Nanobody variants against a DinB-like domain-containing protein

A proline on a strand of the target, a DinB-like domain-containing protein, marked the centre of the site, offering a nonpolar ring among several acidic side chains. All structures and binding effects described here were computed, not measured.

Target sequence: MPRLPDDVVPVFERFVRGPSVVREAVNGVGPAAISRPGKGGWSIRDVLVHLSDAELVRATRFRLILAEDEPAIFGFEEDRWKRKLQYLWRSPEAALALFDALRFTSAELLRQFDAKAWDRAGIHESEGPLSVRELLVRGADHAELHADQIRELRRQLEPPPG

Starting nanobody sequence: QWQLVESGGGLVQAGGSLRLSCTASGRTISGYHVGWYRQTAGNEREWVAYIFPDGKAFYADSVKGRFTISRDNAKNTVYLQMNSLKPEDTAVYYCAARDIGGYDRSRDDSRISWGQGTPVTVSS

Residues are numbered sequentially along each chain, not by an antibody scheme. At the start, target Pro129 was surrounded by the binder's framework Trp47 and its CDR2 residues Tyr50, Phe52 and Phe58. Framework Tyr37 hydrogen-bonded to the backbone of target Glu127. In CDR3, Arg98 bonded to the proline's backbone and formed a salt bridge with target Glu134, against which binder Ile100 also rested. All changes below were made in the binder.

The first mutant combined p.Asp54Ser and p.Asp108Ser, and its interface was predicted to be more stable than the starting one. Neither aspartate had made a steady contact. Ser54, in CDR2, hydrogen-bonded to target Asp119, while Ser108, in CDR3, stayed free of the target. The pose shifted, bringing binder Phe52 against target Asp119 and Ala121 and letting binder Trp47 bond to the backbone of target Glu125. Removing negative charge near an acidic site may have helped, though neither change was tested alone. This mutant became the current lead.

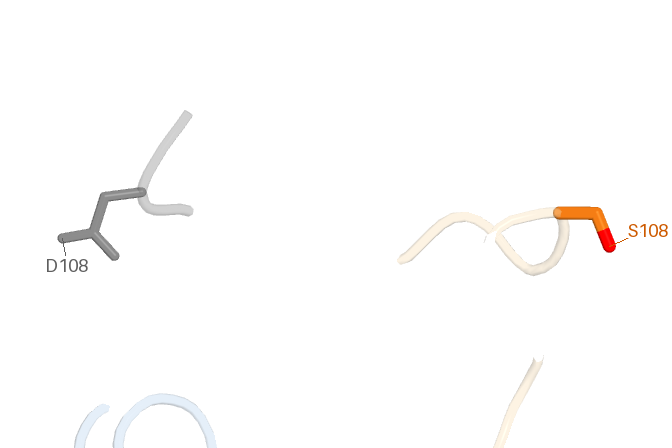
Close-up of p.Asp108Ser, with the old binder laid onto the new pose, the old side chain gray and the new one orange; target residues, blue in close-ups, are too distant to be drawn. In every panel, a dashed line is a polar contact in that particular model; the discussion ignores those that don't recur across predictions.

In the mutant with p.Ser54Arg and p.Lys56Gly, predicted recognition of the target was far poorer than in the current lead. Ser54 had bonded to target Asp119, and its CDR2 neighbour Lys56 had grazed target Asp119 and Arg120. The mutant could not be placed reliably, so its contacts were unknown. A bulky arginine or a loop loosened by glycine could have been responsible.

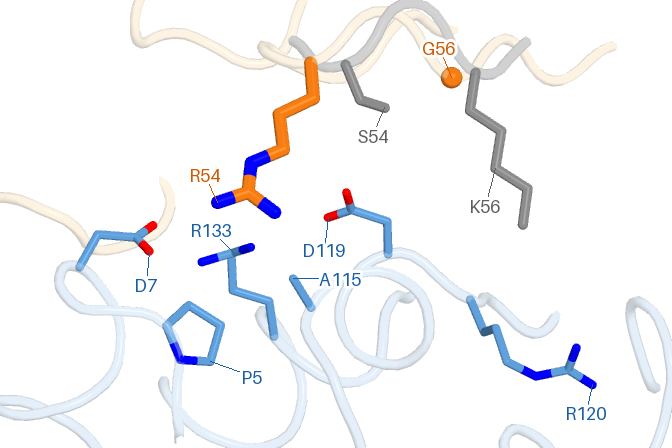
The p.Ser54Arg and p.Lys56Gly changes, with target residues including Asp119, Arg120 and Arg133.

With p.Phe58Val, engagement with the target was expected to be severely impaired. The phenylalanine had lain against target Glu70, Ala121 and Pro129, and no dependable pose emerged without it. Valine is also hydrophobic, but was probably too short to span that surface.

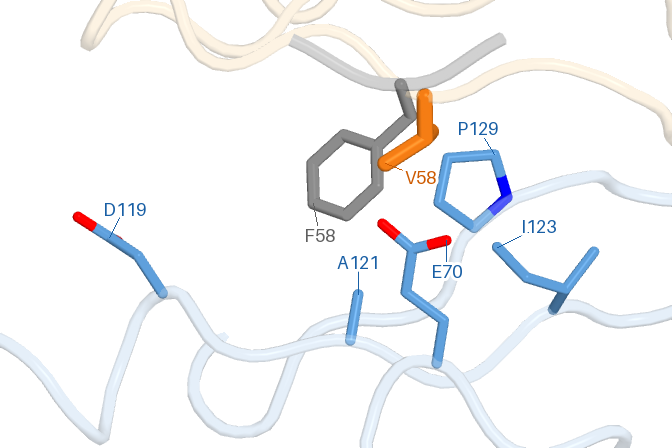
The p.Phe58Val change beside target Glu70, Ala121, Ile123 and Pro129.

The mutant carrying p.Tyr50Trp and p.Phe52Tyr was predicted to bind worse than the current lead. Both new rings still met target Pro129. Tyr52 kept contact with target Ser131 and gained a hydrogen bond to Glu134, but left Asp119 and Ala121. Binder His33 also bonded to target Glu134, while the losses included binder Trp47's bond to target Glu125 and a salt bridge from binder Arg111 to target Asp141. The new bonds apparently did not repay the disturbance.

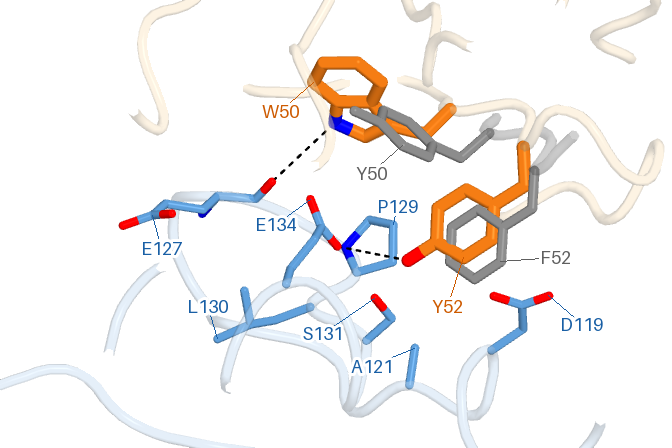
The p.Tyr50Trp and p.Phe52Tyr changes with target Asp119, Ala121, Pro129, Ser131 and Glu134.

For p.Phe58Asn, computed affinity was far lower than that of the current lead. The ring's contacts with target Glu70, Ala121 and Pro129 gave way to an uncertain placement. A small polar amide was presumably a poor cover for the nonpolar alanine and proline.

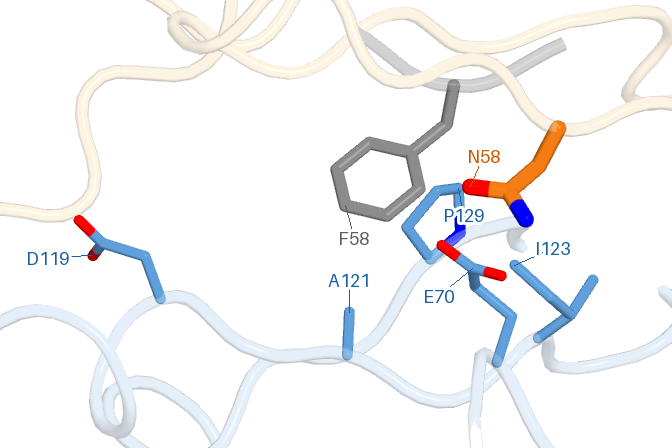
The p.Phe58Asn change beside target Glu70, Ala121, Ile123 and Pro129.

After p.Tyr50Leu and p.Phe52His, the modelled interface was much less stable. Both original rings had touched target Pro129, with Phe52 also covering target Asp119, Ala121 and Ser131. No trustworthy pose was found for the mutant. Thinner packing around the proline was a plausible cause, but the loss could not be assigned to either change.

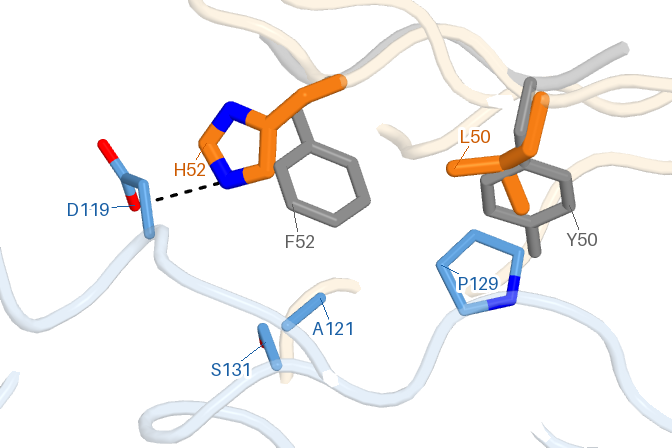
The p.Tyr50Leu and p.Phe52His changes with target Asp119, Ala121, Pro129 and Ser131.

In the CDR3 mutant with p.Gly101Tyr and p.Tyr103Arg, predicted recognition was better. Gly101 had only brushed target Val137. Tyr101 settled against target Val11 and Val137 and hydrogen-bonded to Asp7 and Arg133, all on helices. Binder position 103 made no steady contact before or after. Tyrosine suits a hydrophobic patch with a polar rim, so it seemed the likelier contributor, although the changes came together. Both were carried forward in the current lead.

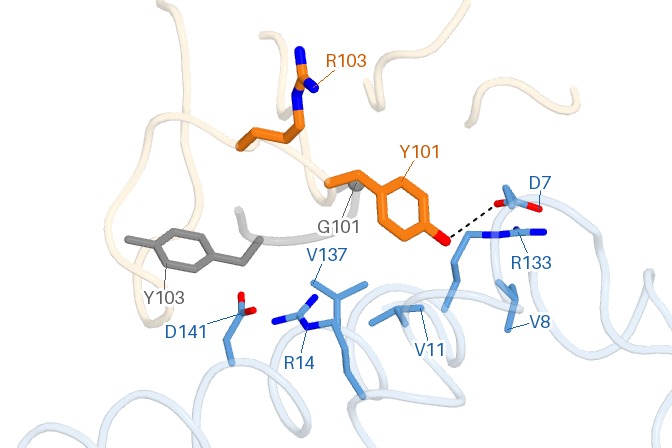
The p.Gly101Tyr and p.Tyr103Arg changes, with target residues including Asp7, Val11, Arg133 and Val137.

When the binder took on p.Phe52Thr, its modelled engagement was greatly impaired. Phe52 had stretched across target Asp119, Ala121, Pro129 and Ser131, and the threonine mutant had no well-defined position on the target. A short, branched side chain probably could not replace that broad, flat face.

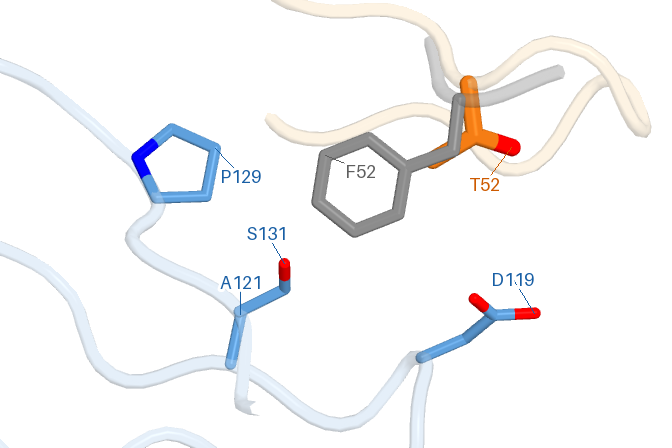
The p.Phe52Thr change with target Asp119, Ala121, Pro129 and Ser131.

The mutant pairing p.His33Gln with p.Phe58Tyr was computed to bind worse. In CDR1, His33 had made only glancing contact with target Ser131 and Glu134, whereas Gln33 bonded to the backbone of target Pro129. Tyr58 kept the phenylalanine's partners and added target Ile123, and binder Arg98 gained a bond to the backbone of target Glu127. However, binder Phe52 lost target Asp119 and Ala121, and binder Ser54 lost its hydrogen bond. Loosening that edge of CDR2 may have outweighed the gains.

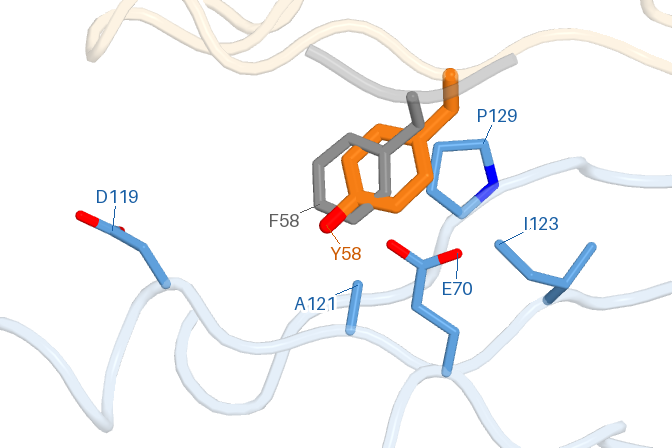
The p.Phe58Tyr change beside target Glu70, Asp119, Ala121, Ile123 and Pro129.

With p.Tyr50Asn and p.Ile100Leu, predicted affinity was similar to that of the current lead, which was retained. Asn50 rested on target Pro129 as the tyrosine had, and Leu100 took over the isoleucine's contacts with target Arg133 and Glu134. At least in this pairing, position 50 did not seem to need an aromatic ring.

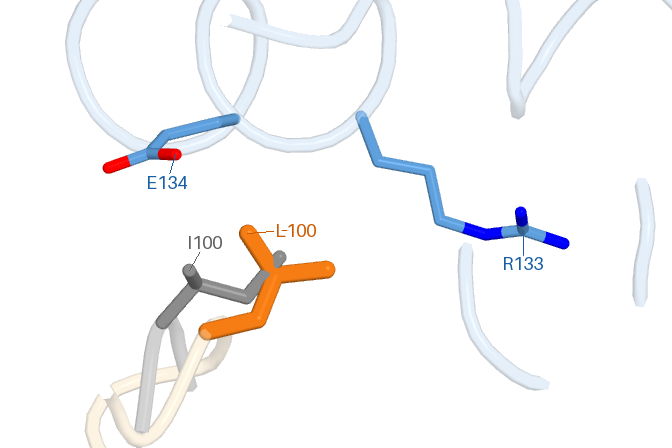
The p.Ile100Leu change next to target Arg133 and Glu134.

The interface after p.Ser54Arg and p.Ile100Trp was predicted to be far less stable. Arg54 replaced the serine's hydrogen bond with salt bridges to target Asp7 and Asp119, but came close to the positive charge of target Arg133. Trp100 still lay against target Arg133 and Glu134, and binder His33 and Arg98 gained hydrogen bonds. Meanwhile, binder Tyr101 lost its bonds to target Asp7 and Arg133 and its contact with Val137. Crowding or charge repulsion may have displaced it. Both mutants containing Arg54 fared badly, which cast suspicion on that residue without isolating it.

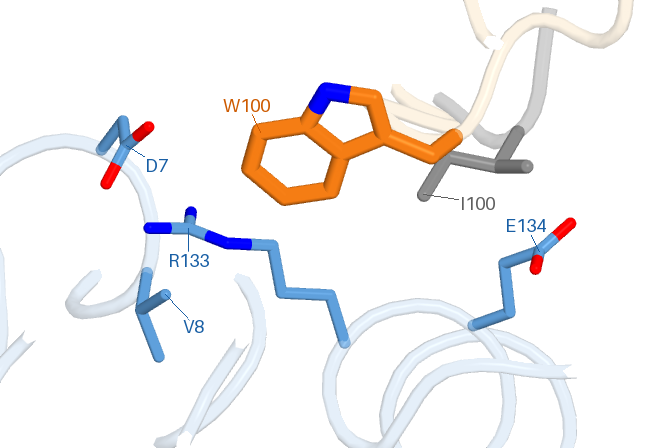
The p.Ile100Trp change with target Asp7, Val8, Arg133 and Glu134.

In the p.Tyr101Asp mutant, computed recognition was poorer. Aspartate only skimmed target Val137, giving up the tyrosine's packing on the valines and its bonds to target Asp7 and Arg133. A new salt bridge between binder Arg98 and target Glu127 did not make up the difference. A short, charged side chain was probably ill suited to a hydrophobic patch bordered by another aspartate.

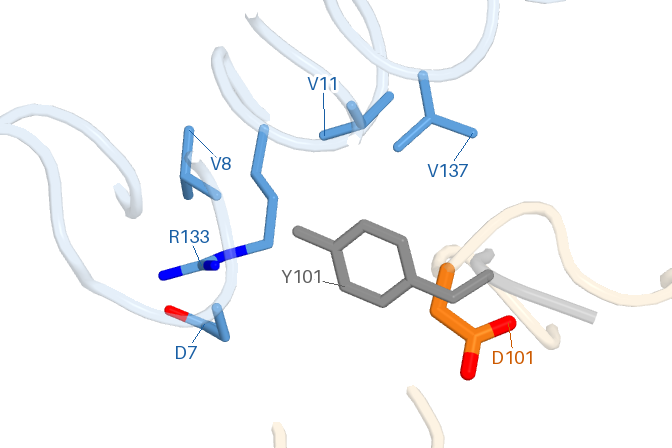
The p.Tyr101Asp change with target Asp7, Val8, Val11, Arg133 and Val137.

With p.Tyr50Arg and p.Arg98Leu, engagement was expected to be roughly preserved, and the current lead stood. Leu98 hardly reached target Glu134, losing the arginine's salt bridge and its bond to the Pro129 backbone, along with its closeness to the like-charged target Arg138. Arg50 picked up both favorable interactions while still leaning on the proline. Binder Tyr37 lost its bond to target Glu127, and binder Phe52 lost target Ala121. One arginine appeared able to stand in for the other from a different loop.

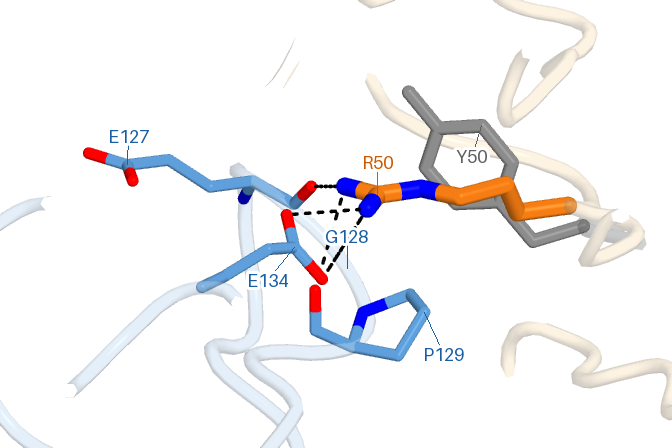
The p.Tyr50Arg change with target Glu127, Gly128, Pro129 and Glu134.

The mutant with p.Tyr101Trp and p.Arg107Ile was predicted to bind about as well as the current lead and was not carried forward. Trp101 lacked the tyrosine's hydrogen bonds but spread over target Asp7, Val8, Val11, Arg133 and Val137. Further along CDR3, Ile107 lost the arginine's faint contact with target Leu145, and the backbone of binder Asp104 bonded to target Asp141. Broader packing may have offset the missing bonds.

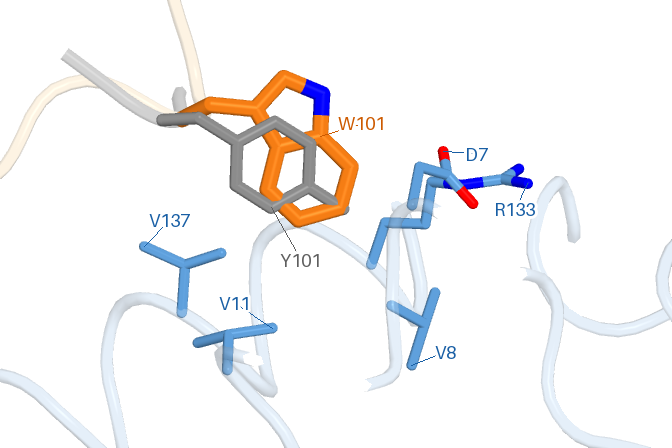
The p.Tyr101Trp change with target Asp7, Val8, Val11, Arg133 and Val137.

For p.Phe58Gly, modelled affinity was far lower. Glycine kept only a trace of contact with target Glu70 and none with Ala121 or Pro129. Binder Tyr50 and Arg98 gained hydrogen bonds to target Glu70 and the Glu127 backbone, respectively, while binder Trp47 came away from Glu127. As with valine and asparagine, the missing ring was the likely cause.

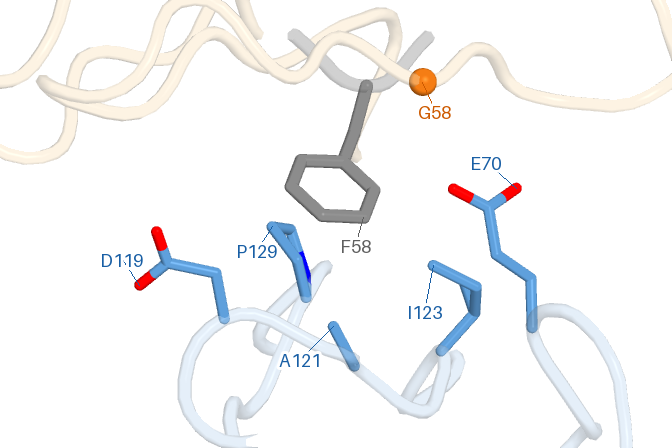
The p.Phe58Gly change beside target Glu70, Ala121, Ile123 and Pro129.

After p.His33Tyr, the predicted interface was far more stable. Where histidine had scarcely reached target Ser131 and Glu134, tyrosine pressed against Ser131 and hydrogen-bonded to it. Binder Arg98 gained a bond to the backbone of target Glu127, though binder Tyr101 lost its bond to target Arg133. The Arg98 bond had also appeared in poorer mutants, so tyrosine's longer reach to the serine seemed the better explanation. The change was kept.

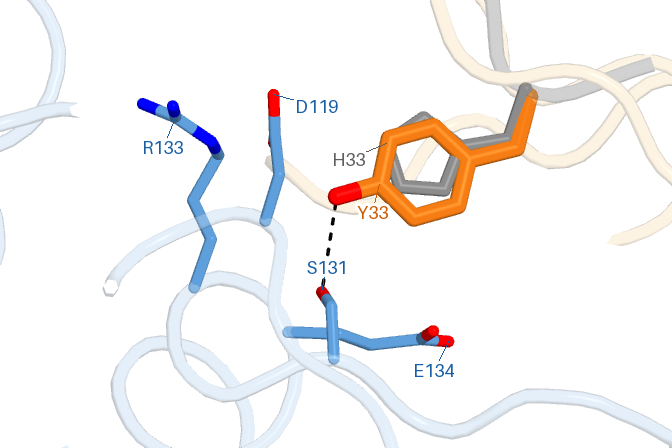
The p.His33Tyr change with target Asp119, Ser131, Arg133 and Glu134.

That mutant was the best of the series and was predicted to bind far better than the start, with a confidently modelled interface. It carried p.His33Tyr, p.Asp54Ser, p.Gly101Tyr, p.Tyr103Arg and p.Asp108Ser.

Final nanobody sequence: QWQLVESGGGLVQAGGSLRLSCTASGRTISGYYVGWYRQTAGNEREWVAYIFPSGKAFYADSVKGRFTISRDNAKNTVYLQMNSLKPEDTAVYYCAARDIYGRDRSRSDSRISWGQGTPVTVSS

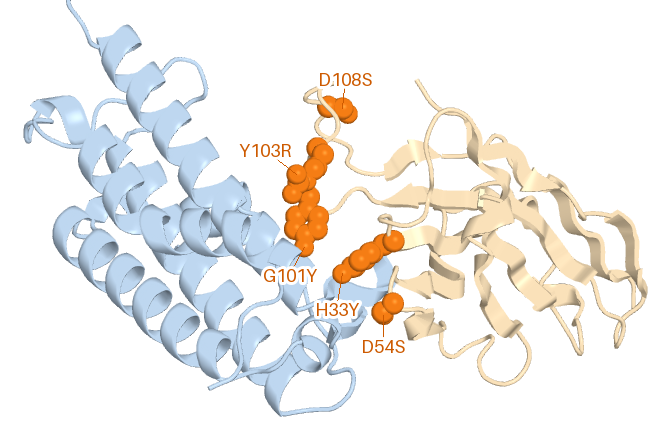
The whole final complex, with the target pale blue, the binder pale orange and side chains that differ from the start shown as orange spheres.

Overall, the predictions favored aromatic cover for the target strands bearing Ala121, Pro129 and Ser131, supplied by phenylalanine at binder positions 52 and 58 and tyrosine at 33. They also favored a large aromatic at binder position 101 for the helical patch around target Val137, and apparently a small polar residue at 54 beside target Asp119. The better designs had an arginine linking the target's Pro129 backbone to Glu134, from binder position 98 or alternatively 50. Binder Tyr37 and Trp47 bonded to the target backbone but were never varied, while asparagine at 50 and leucine at 100 were tolerated together.

The predictions argued most clearly against shrinking binder Phe52 or Phe58, and also against aspartate at 101. Arginine at 54, tryptophan at 50 or 100, and tyrosine at 52 or 58 were disfavored too, though only tested alongside other changes. New hydrogen bonds and salt bridges were generally a poor trade when they came at the cost of aromatic packing.